Side-chain changes in a minibinder against bacterial cyclic pyranopterin monophosphate synthase

The site on bacterial cyclic pyranopterin monophosphate synthase, an enzyme of molybdenum cofactor biosynthesis, poses a problem of mixed chemistry. Its isoleucines lie among lysines, glutamines and aspartates, so a binder must cover nonpolar surface while leaving the neighboring polar groups either paired or in water. All structures and binding outcomes described here are computed predictions, and none is measured experimentally.

Target sequence: MAPFNHLDAEGKARMVDVGAKTPSHRVAVASGWVALAPETVKAIQTGTVPKGDVLTVAKIAGIQGAKQTSNLIPLCHPLALDQIDVGFDVRPGGVRIEATAKTHAKTGVEMEALTAVCTAGLALIDMVKSADRKAFLHHVQLDLKEGGKSGTWKRDPGDDSSPSAKAEGA

Starting binder sequence: GVFDSLDLSKFSERQLNILDALEDLFVGMRNDPAKRPDPKELARRLATIRALARDTYGFSAADTEAIAALLYEENQKPPQ

The two are predicted to dock like this:
């Protein structure tokens, strides 16, 4: 804690960084996984889930989650997104979700990308839950951020214990 | 935007939110040819969206078809 002289003439203490921050290009990429039984993965791949296209519904839910992040995460401020993309990679054992959020703003979009992964994952689980009660969302993590004062950060592959760190061909 | 021809004043906040998400989805696909579905996949996605709009979000049959038609048209536009 800086021990310091921040009182104004009216005696109000403030640790305020009110500098005029210029909006800048901000990008975040997050990922997560939904673990699924092999028969559930097959049903998704073959389009035989009765309620419709699982991945389309999950993508819509992810986009909605990103846009509603400030209503869900109390310390996040409302933020207009320039782009939100939610993609899926269907693999043995589950589905990888990847969300990319972009904006031009004074704050980053890490929580928007993370929320998109979470809500897409939950929608995926909801679509299959009657047939796959053990499905679960895991390894929800930030992979990349760009922009702002701290610049670019990317997850080091050595710090990534998720299934995406494993060989894909088997 | 994609839904400018609709009378948005009659829709609930929940309905407006799903329309906003659908617009982002389809504008994103229009602007990235690698992400554009083929006609069969587009039809499948639109069928799912019709069911969602009607059964979950309470759009009328007429509004559901108008929404699907506008999304179809957006997908046919060239990238910007």
């Amino acid at each position: 804690m800086a021990p310091f002289n921040h009182l104004d003439a009216e005696g109000k203490a403030r640790m305020v960084d009110v500098g005029a921050k210029t909006p800048s290009h901000r990008v975040a990429v997050a990922s997560g996984w939904v673990a699924l039984a092999p028969e559930t993965v097959k049903a998704i791949q073959t389009g035989t889930v009765p309620k419709g296209d699982v991945l389309t519904v999950a993508k819509i839910a992810g986009i909605q989650g990103a846009k509603q992040t400030s209503n869900l995460i109390p310390l996040c401020h409302p933020l207009a997104l320039d782009q939100i993309d939610v993609g899926f990679d269907v693999r043995p054992g589950g589905v990888r979700i990847e969300a990319t959020a972009k904006t031009h703003a004074k704050t980053g979009v890490e929580m928007e990308a993370l929320t998109a992964v979470c809500t897409a994952g939950l929608a995926l689980i909801d679509m299959v839950k009657s047939a796959d009660r053990k499905a679960f969302l895991h390894h929800v993590q930030l992979d990349l951020k760009e922009g702002g004062k701290s610049g670019t950060w990317k997850r080091d592959p050595g710090d990534d214990s998720s299934p995406s760190a494993k060989a894909e061909g088997a | 935007g994609v839904f400018d021809s609709l009378d948005l004043s009659k829709f609930s906040e929940r309905q407006l939110n799903i329309l906003d998400a659908l617009e982002d989805l389809f504008v994103g696909m229009r602007n990235d040819p690698a992400k554009r579905p083929d006609p069969k996949e587009l039809a499948r996605r639109l069928a799912t969206i019709r069911a969602l709009a009607r059964d979950t979000y309470g759009f009328s049959a007429a509004d559901t078809e108008a929404i699907a038609a506008l999304l179809y048209e957006e997908n046919q536009k060239p990238p910007q």

The 80-residue binder faces the target with helix 1, helix 2 and the loop between them. Each mutant is compared with its parent, the best design up to that point.

1. Here L25R sharply lowers predicted binding. In the parent, L25 on helix 1 rests against target K59 and I63, whereas the mutant cannot be placed on the target with confidence. Arginine probably spoils a nonpolar contact while bringing positive charge close to a lysine. L25 is retained.

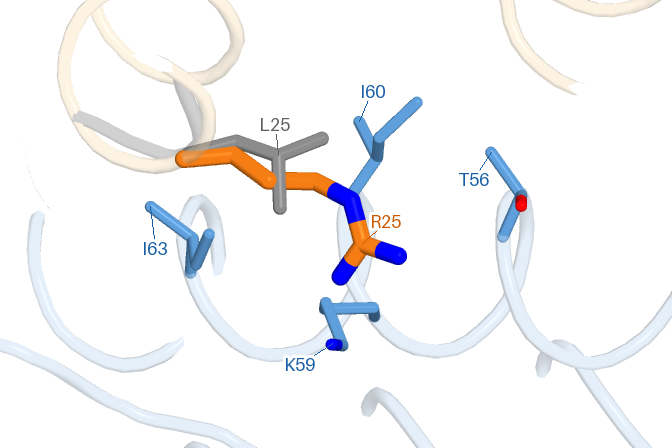
L25R overlaid on the parent's pose, with the old side chain in gray, the new one in orange and target T56, K59, I60 and I63 in blue. The close-ups each come from a single predicted structure, whose polar contacts are dashed; only those that persist from model to model count as bonds in the text.

2. Following Y57E, the target is expected to be bound less well than by the parent. Y57 on helix 2 forms a hydrogen bond with target Q64, and E57 finds no lasting partner. Glutamate can accept hydrogen bonds, but it is shorter than tyrosine and may not span the gap. Y57 stays.

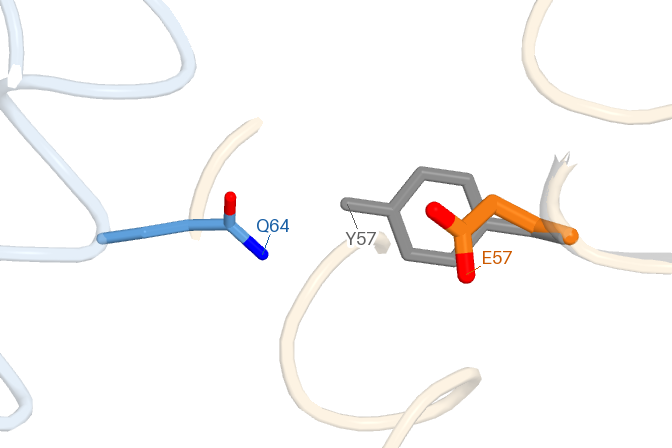
Y57E beside target Q64.

3. The computed verdict on A21F is greatly reduced binding. A21 on helix 1 sets its methyl group against target I63, and with phenylalanine there is no reliable model of the complex. The likely reason is that the helix approaches the target too closely here to admit an aromatic ring. The change is dropped.

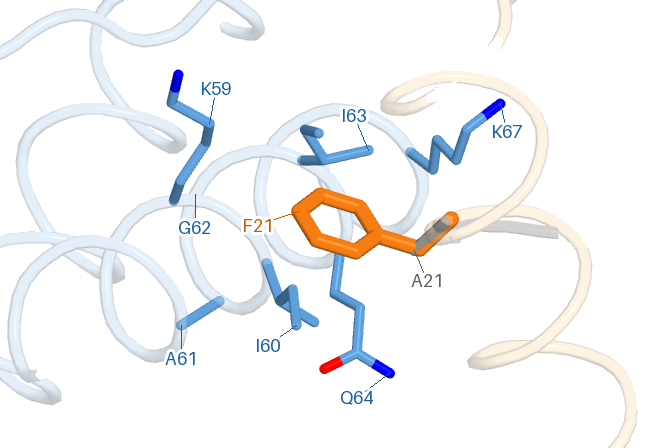
A21F overlaid on the parent's pose, among target residues including I60, I63, Q64 and K67.

4. Once D20E is made, the predicted interaction with the target is about as strong as in the parent. D20 on helix 1 both packs against target K67 and forms a salt bridge with it. E20 keeps only the salt bridge, while binder D24 gains contact with target I63. Either acid appears able to pair with this flexible lysine, and the parent keeps D20.

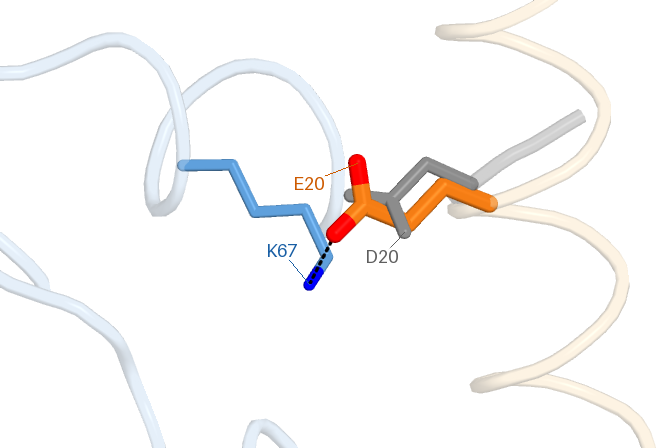
D20E beside target K67.

5. Here R45V+I49K lowers predicted binding by a wide margin. On helix 2 of the parent, R45 lies against target T56, close to the like charge of target K59, and I49 only grazes target T56 and I60. The mutant has no dependable bound arrangement. Valine should relieve the repulsion but may give up the packing, and lysine may place a charge beside the target's isoleucine. The two effects cannot be separated, and neither change is kept.

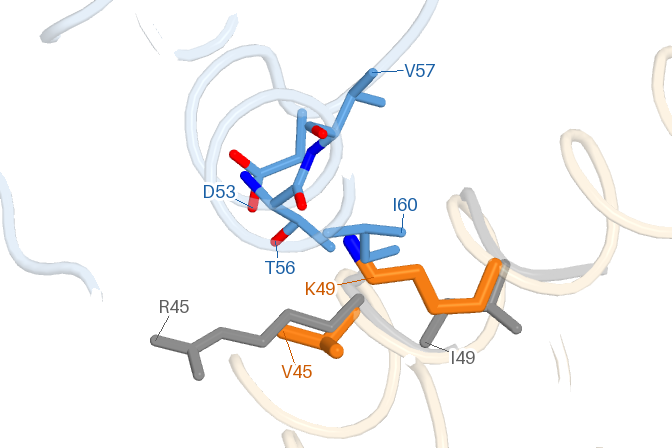
R45V+I49K overlaid on the parent's pose, with target D53, T56, V57 and I60.

6. Following R45N+T48R, the target is predicted to be bound far more weakly than by the parent. T48 on helix 2 forms a hydrogen bond with the backbone of D53 in a target loop, and binder R45 rests on target T56. The mutant's position on the target is uncertain. Arginine may be too long for the space at position 48, or asparagine too short to replace R45, but this pair does not show which matters. The parent stands.

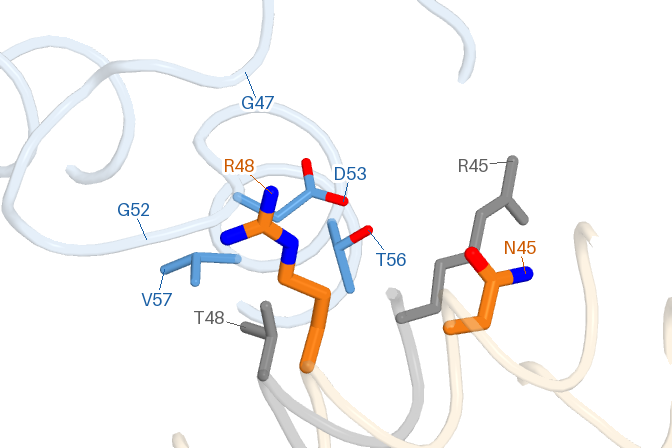
R45N+T48R with target G52, D53, T56 and V57.

7. The computed verdict on D24E is improved binding. D24 on helix 1 offers only a salt bridge to target K67. E24 preserves it, packs against target I63, K67 and I84, and forms a hydrogen bond with the I84 backbone. The extra methylene apparently lets the same charge reach a target strand while still engaging the target helix. D24E is carried forward.

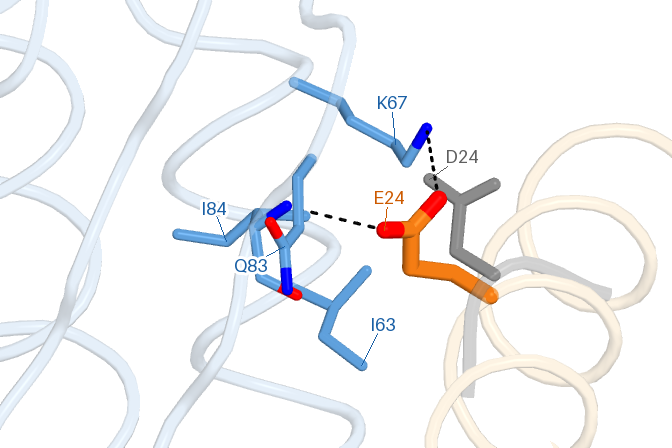
D24E with target I63, K67, Q83 and I84.

8. Once T48H is made, the predicted interaction is severely undermined. In the parent, T48 sits against target D53 and bonds to its backbone, but the histidine mutant adopts no convincing binding mode. A ring may fit poorly where threonine's short, hydroxyl-bearing side chain meets the loop. This reading also fits the earlier mutant containing T48R. T48 is retained.

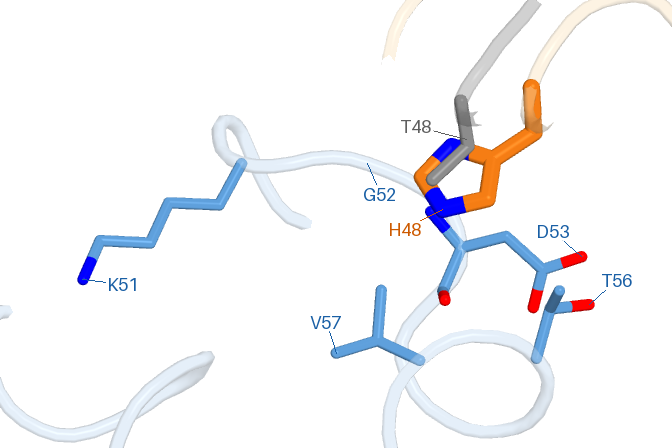
T48H with target K51, G52, D53, T56 and V57.

9. Here I18W lowers predicted binding. I18 on helix 1 only skims target I60 and Q64, and tryptophan makes no closer contact despite its size. Elsewhere, binder I49 loses the packing against target T56 that it has in this parent. The indole may disturb the fit nearby, although the contacts do not establish a cause. The change is dropped.

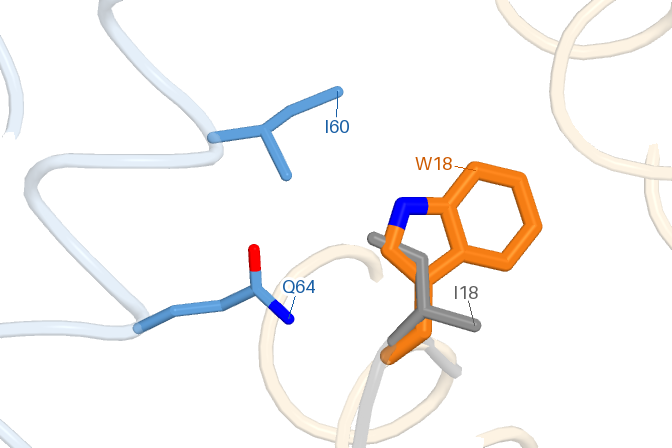
I18W beside target I60 and Q64.

10. Following E24D+Y57R, the target is expected to be bound much less well than by the parent. D24 still pairs with and touches target K67, but gives up the contacts with target I63 and I84, including the backbone hydrogen bond. Y57 makes only marginal contact with target Q64 in this parent, as does R57 in the mutant, and binder I49 comes away from target T56. Undoing D24E probably explains part of the loss, while the share due to Y57R is unknown. Neither change is kept.

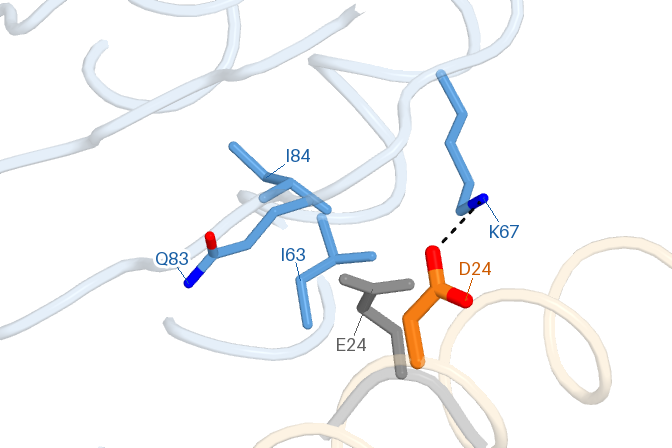
E24D with target I63, K67, Q83 and I84.

11. The computed verdict on R44K is essentially unchanged binding. R44 on helix 2 forms a salt bridge with target D53, whereas K44 simply lies against it. Binder T48 also loses its hydrogen bond to the target backbone, and binder I49 its packing on target T56. These contacts thus seem dispensable in this setting, which suggests that T48H suffers more from its shape than from a missing bond. The parent keeps R44.

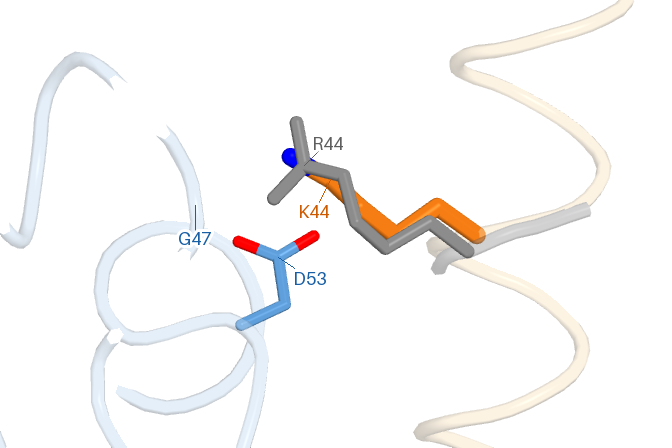
R44K with target G47 and D53.

12. Once G28N is made, the predicted interaction is strengthened. G28 on helix 1 has no side chain and no consistent contact with the target. N28 forms hydrogen bonds with target Q83 and the backbone of target I84, and rests against target D85. An amide both donates and accepts hydrogen bonds, which plausibly suits this polar stretch of strand. G28N joins D24E in the parent.

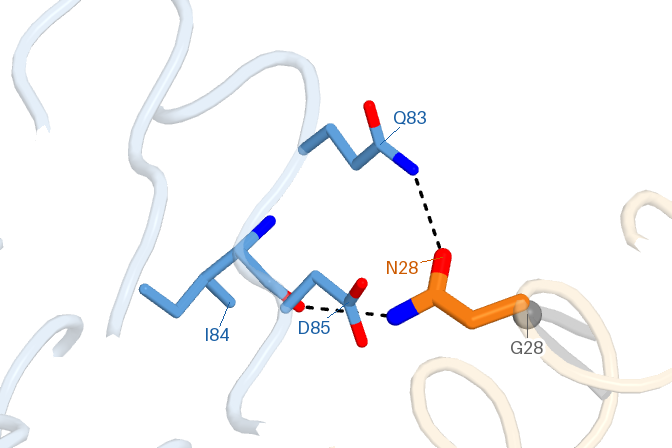
G28N with target Q83, I84 and D85.

13. Here D20E, made in the updated parent, keeps predicted binding roughly steady. The salt bridge to target K67 persists and E20 adds packing against that lysine, while binder N28 loses its contact with target D85. As in mutant 4, the length of this acid seems to matter little. D20 remains.

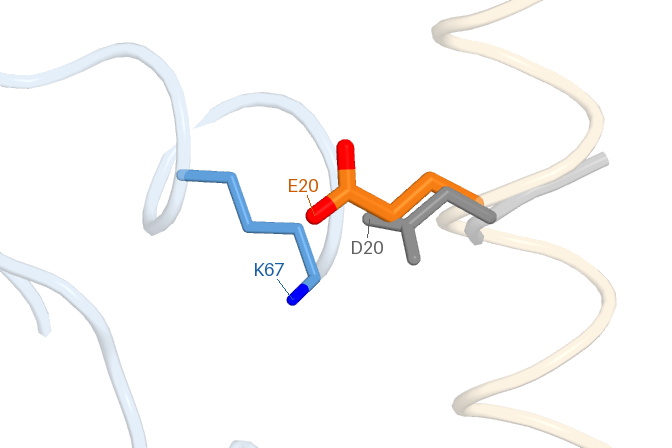
D20E next to target K67.

14. Following I18F+M29E, the target is predicted to be bound better than by the parent. Both positions lie on helix 1. F18 packs against target I60, which I18 only brushes, and E29 forms a salt bridge with target K59, where M29 has no stable partner. Binder E24 also gains packing on target Q83, and binder R45 a hydrogen bond to target T56. In exchange, binder N28 and I49 lose their packing on target D85 and T56, respectively. Phenylalanine may fit where the larger tryptophan does not, and glutamate may complement the lysine's charge, but neither change is tested alone. Both are carried forward.

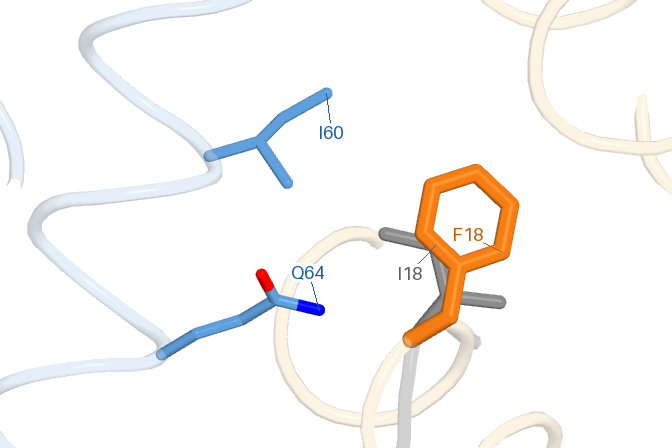
I18F beside target I60 and Q64.

15. The computed verdict on D20P is reduced binding. P20 still touches target K67 but cannot form the salt bridge that D20 makes. Because glutamate is tolerated here, the missing charge is a plausible cause. Proline also lacks a backbone amide hydrogen and may distort helix 1. The change is dropped.

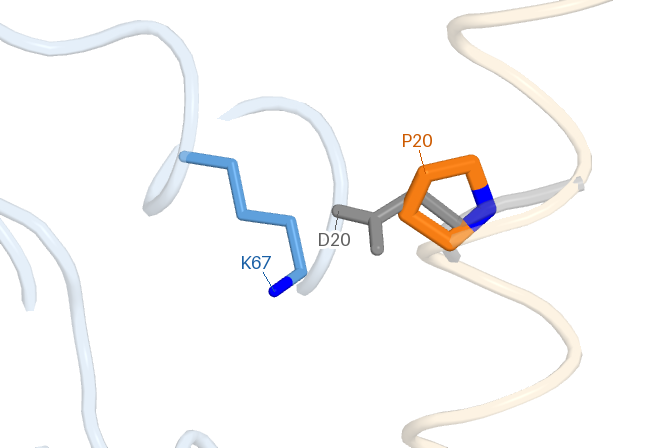
D20P beside target K67.

The best design in the series carries I18F+D24E+G28N+M29E. It is predicted to bind far better than the starting design, and its interface is modelled with confidence.

Final binder sequence: GVFDSLDLSKFSERQLNFLDALEELFVNERNDPAKRPDPKELARRLATIRALARDTYGFSAADTEAIAALLYEENQKPPQ

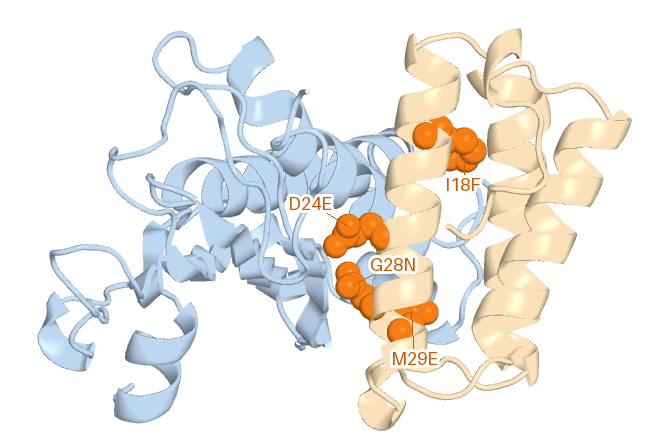
The whole final complex, with the target in pale blue, the binder in pale orange and the side chains that differ from the start as orange spheres.

The predictions favor a binder whose first helix covers the target's nonpolar patch with side chains of well-matched size. Binder F18 and L22 lie on target I60, the small A21 on target I63, and L25 along target K59. Around this center they favor acids facing the target's lysines: aspartate or glutamate at binder position 20 and glutamate at 24 for K67, and glutamate at 29 for K59. F18 and E29 are supported only as a pair. Polar groups that reach the target strand are also favored, with binder E24 and N28 both bonding to the backbone of target I84.

Beyond helix 1, the favored design retains K35 opposite target D85, R45 on target T56, a compact threonine at 48 against target D53, and Y57 within reach of target Q64. The roles of binder L22 and K35 rest on modelled contacts alone. In the binder, the predictions argue against a large ring at 21, arginine at 25, histidine at 48, tryptophan at 18, proline at 20, glutamate at 57 and the shorter acid at 24. They also disfavor replacing R45 while adding a long, positively charged side chain at 48 or 49.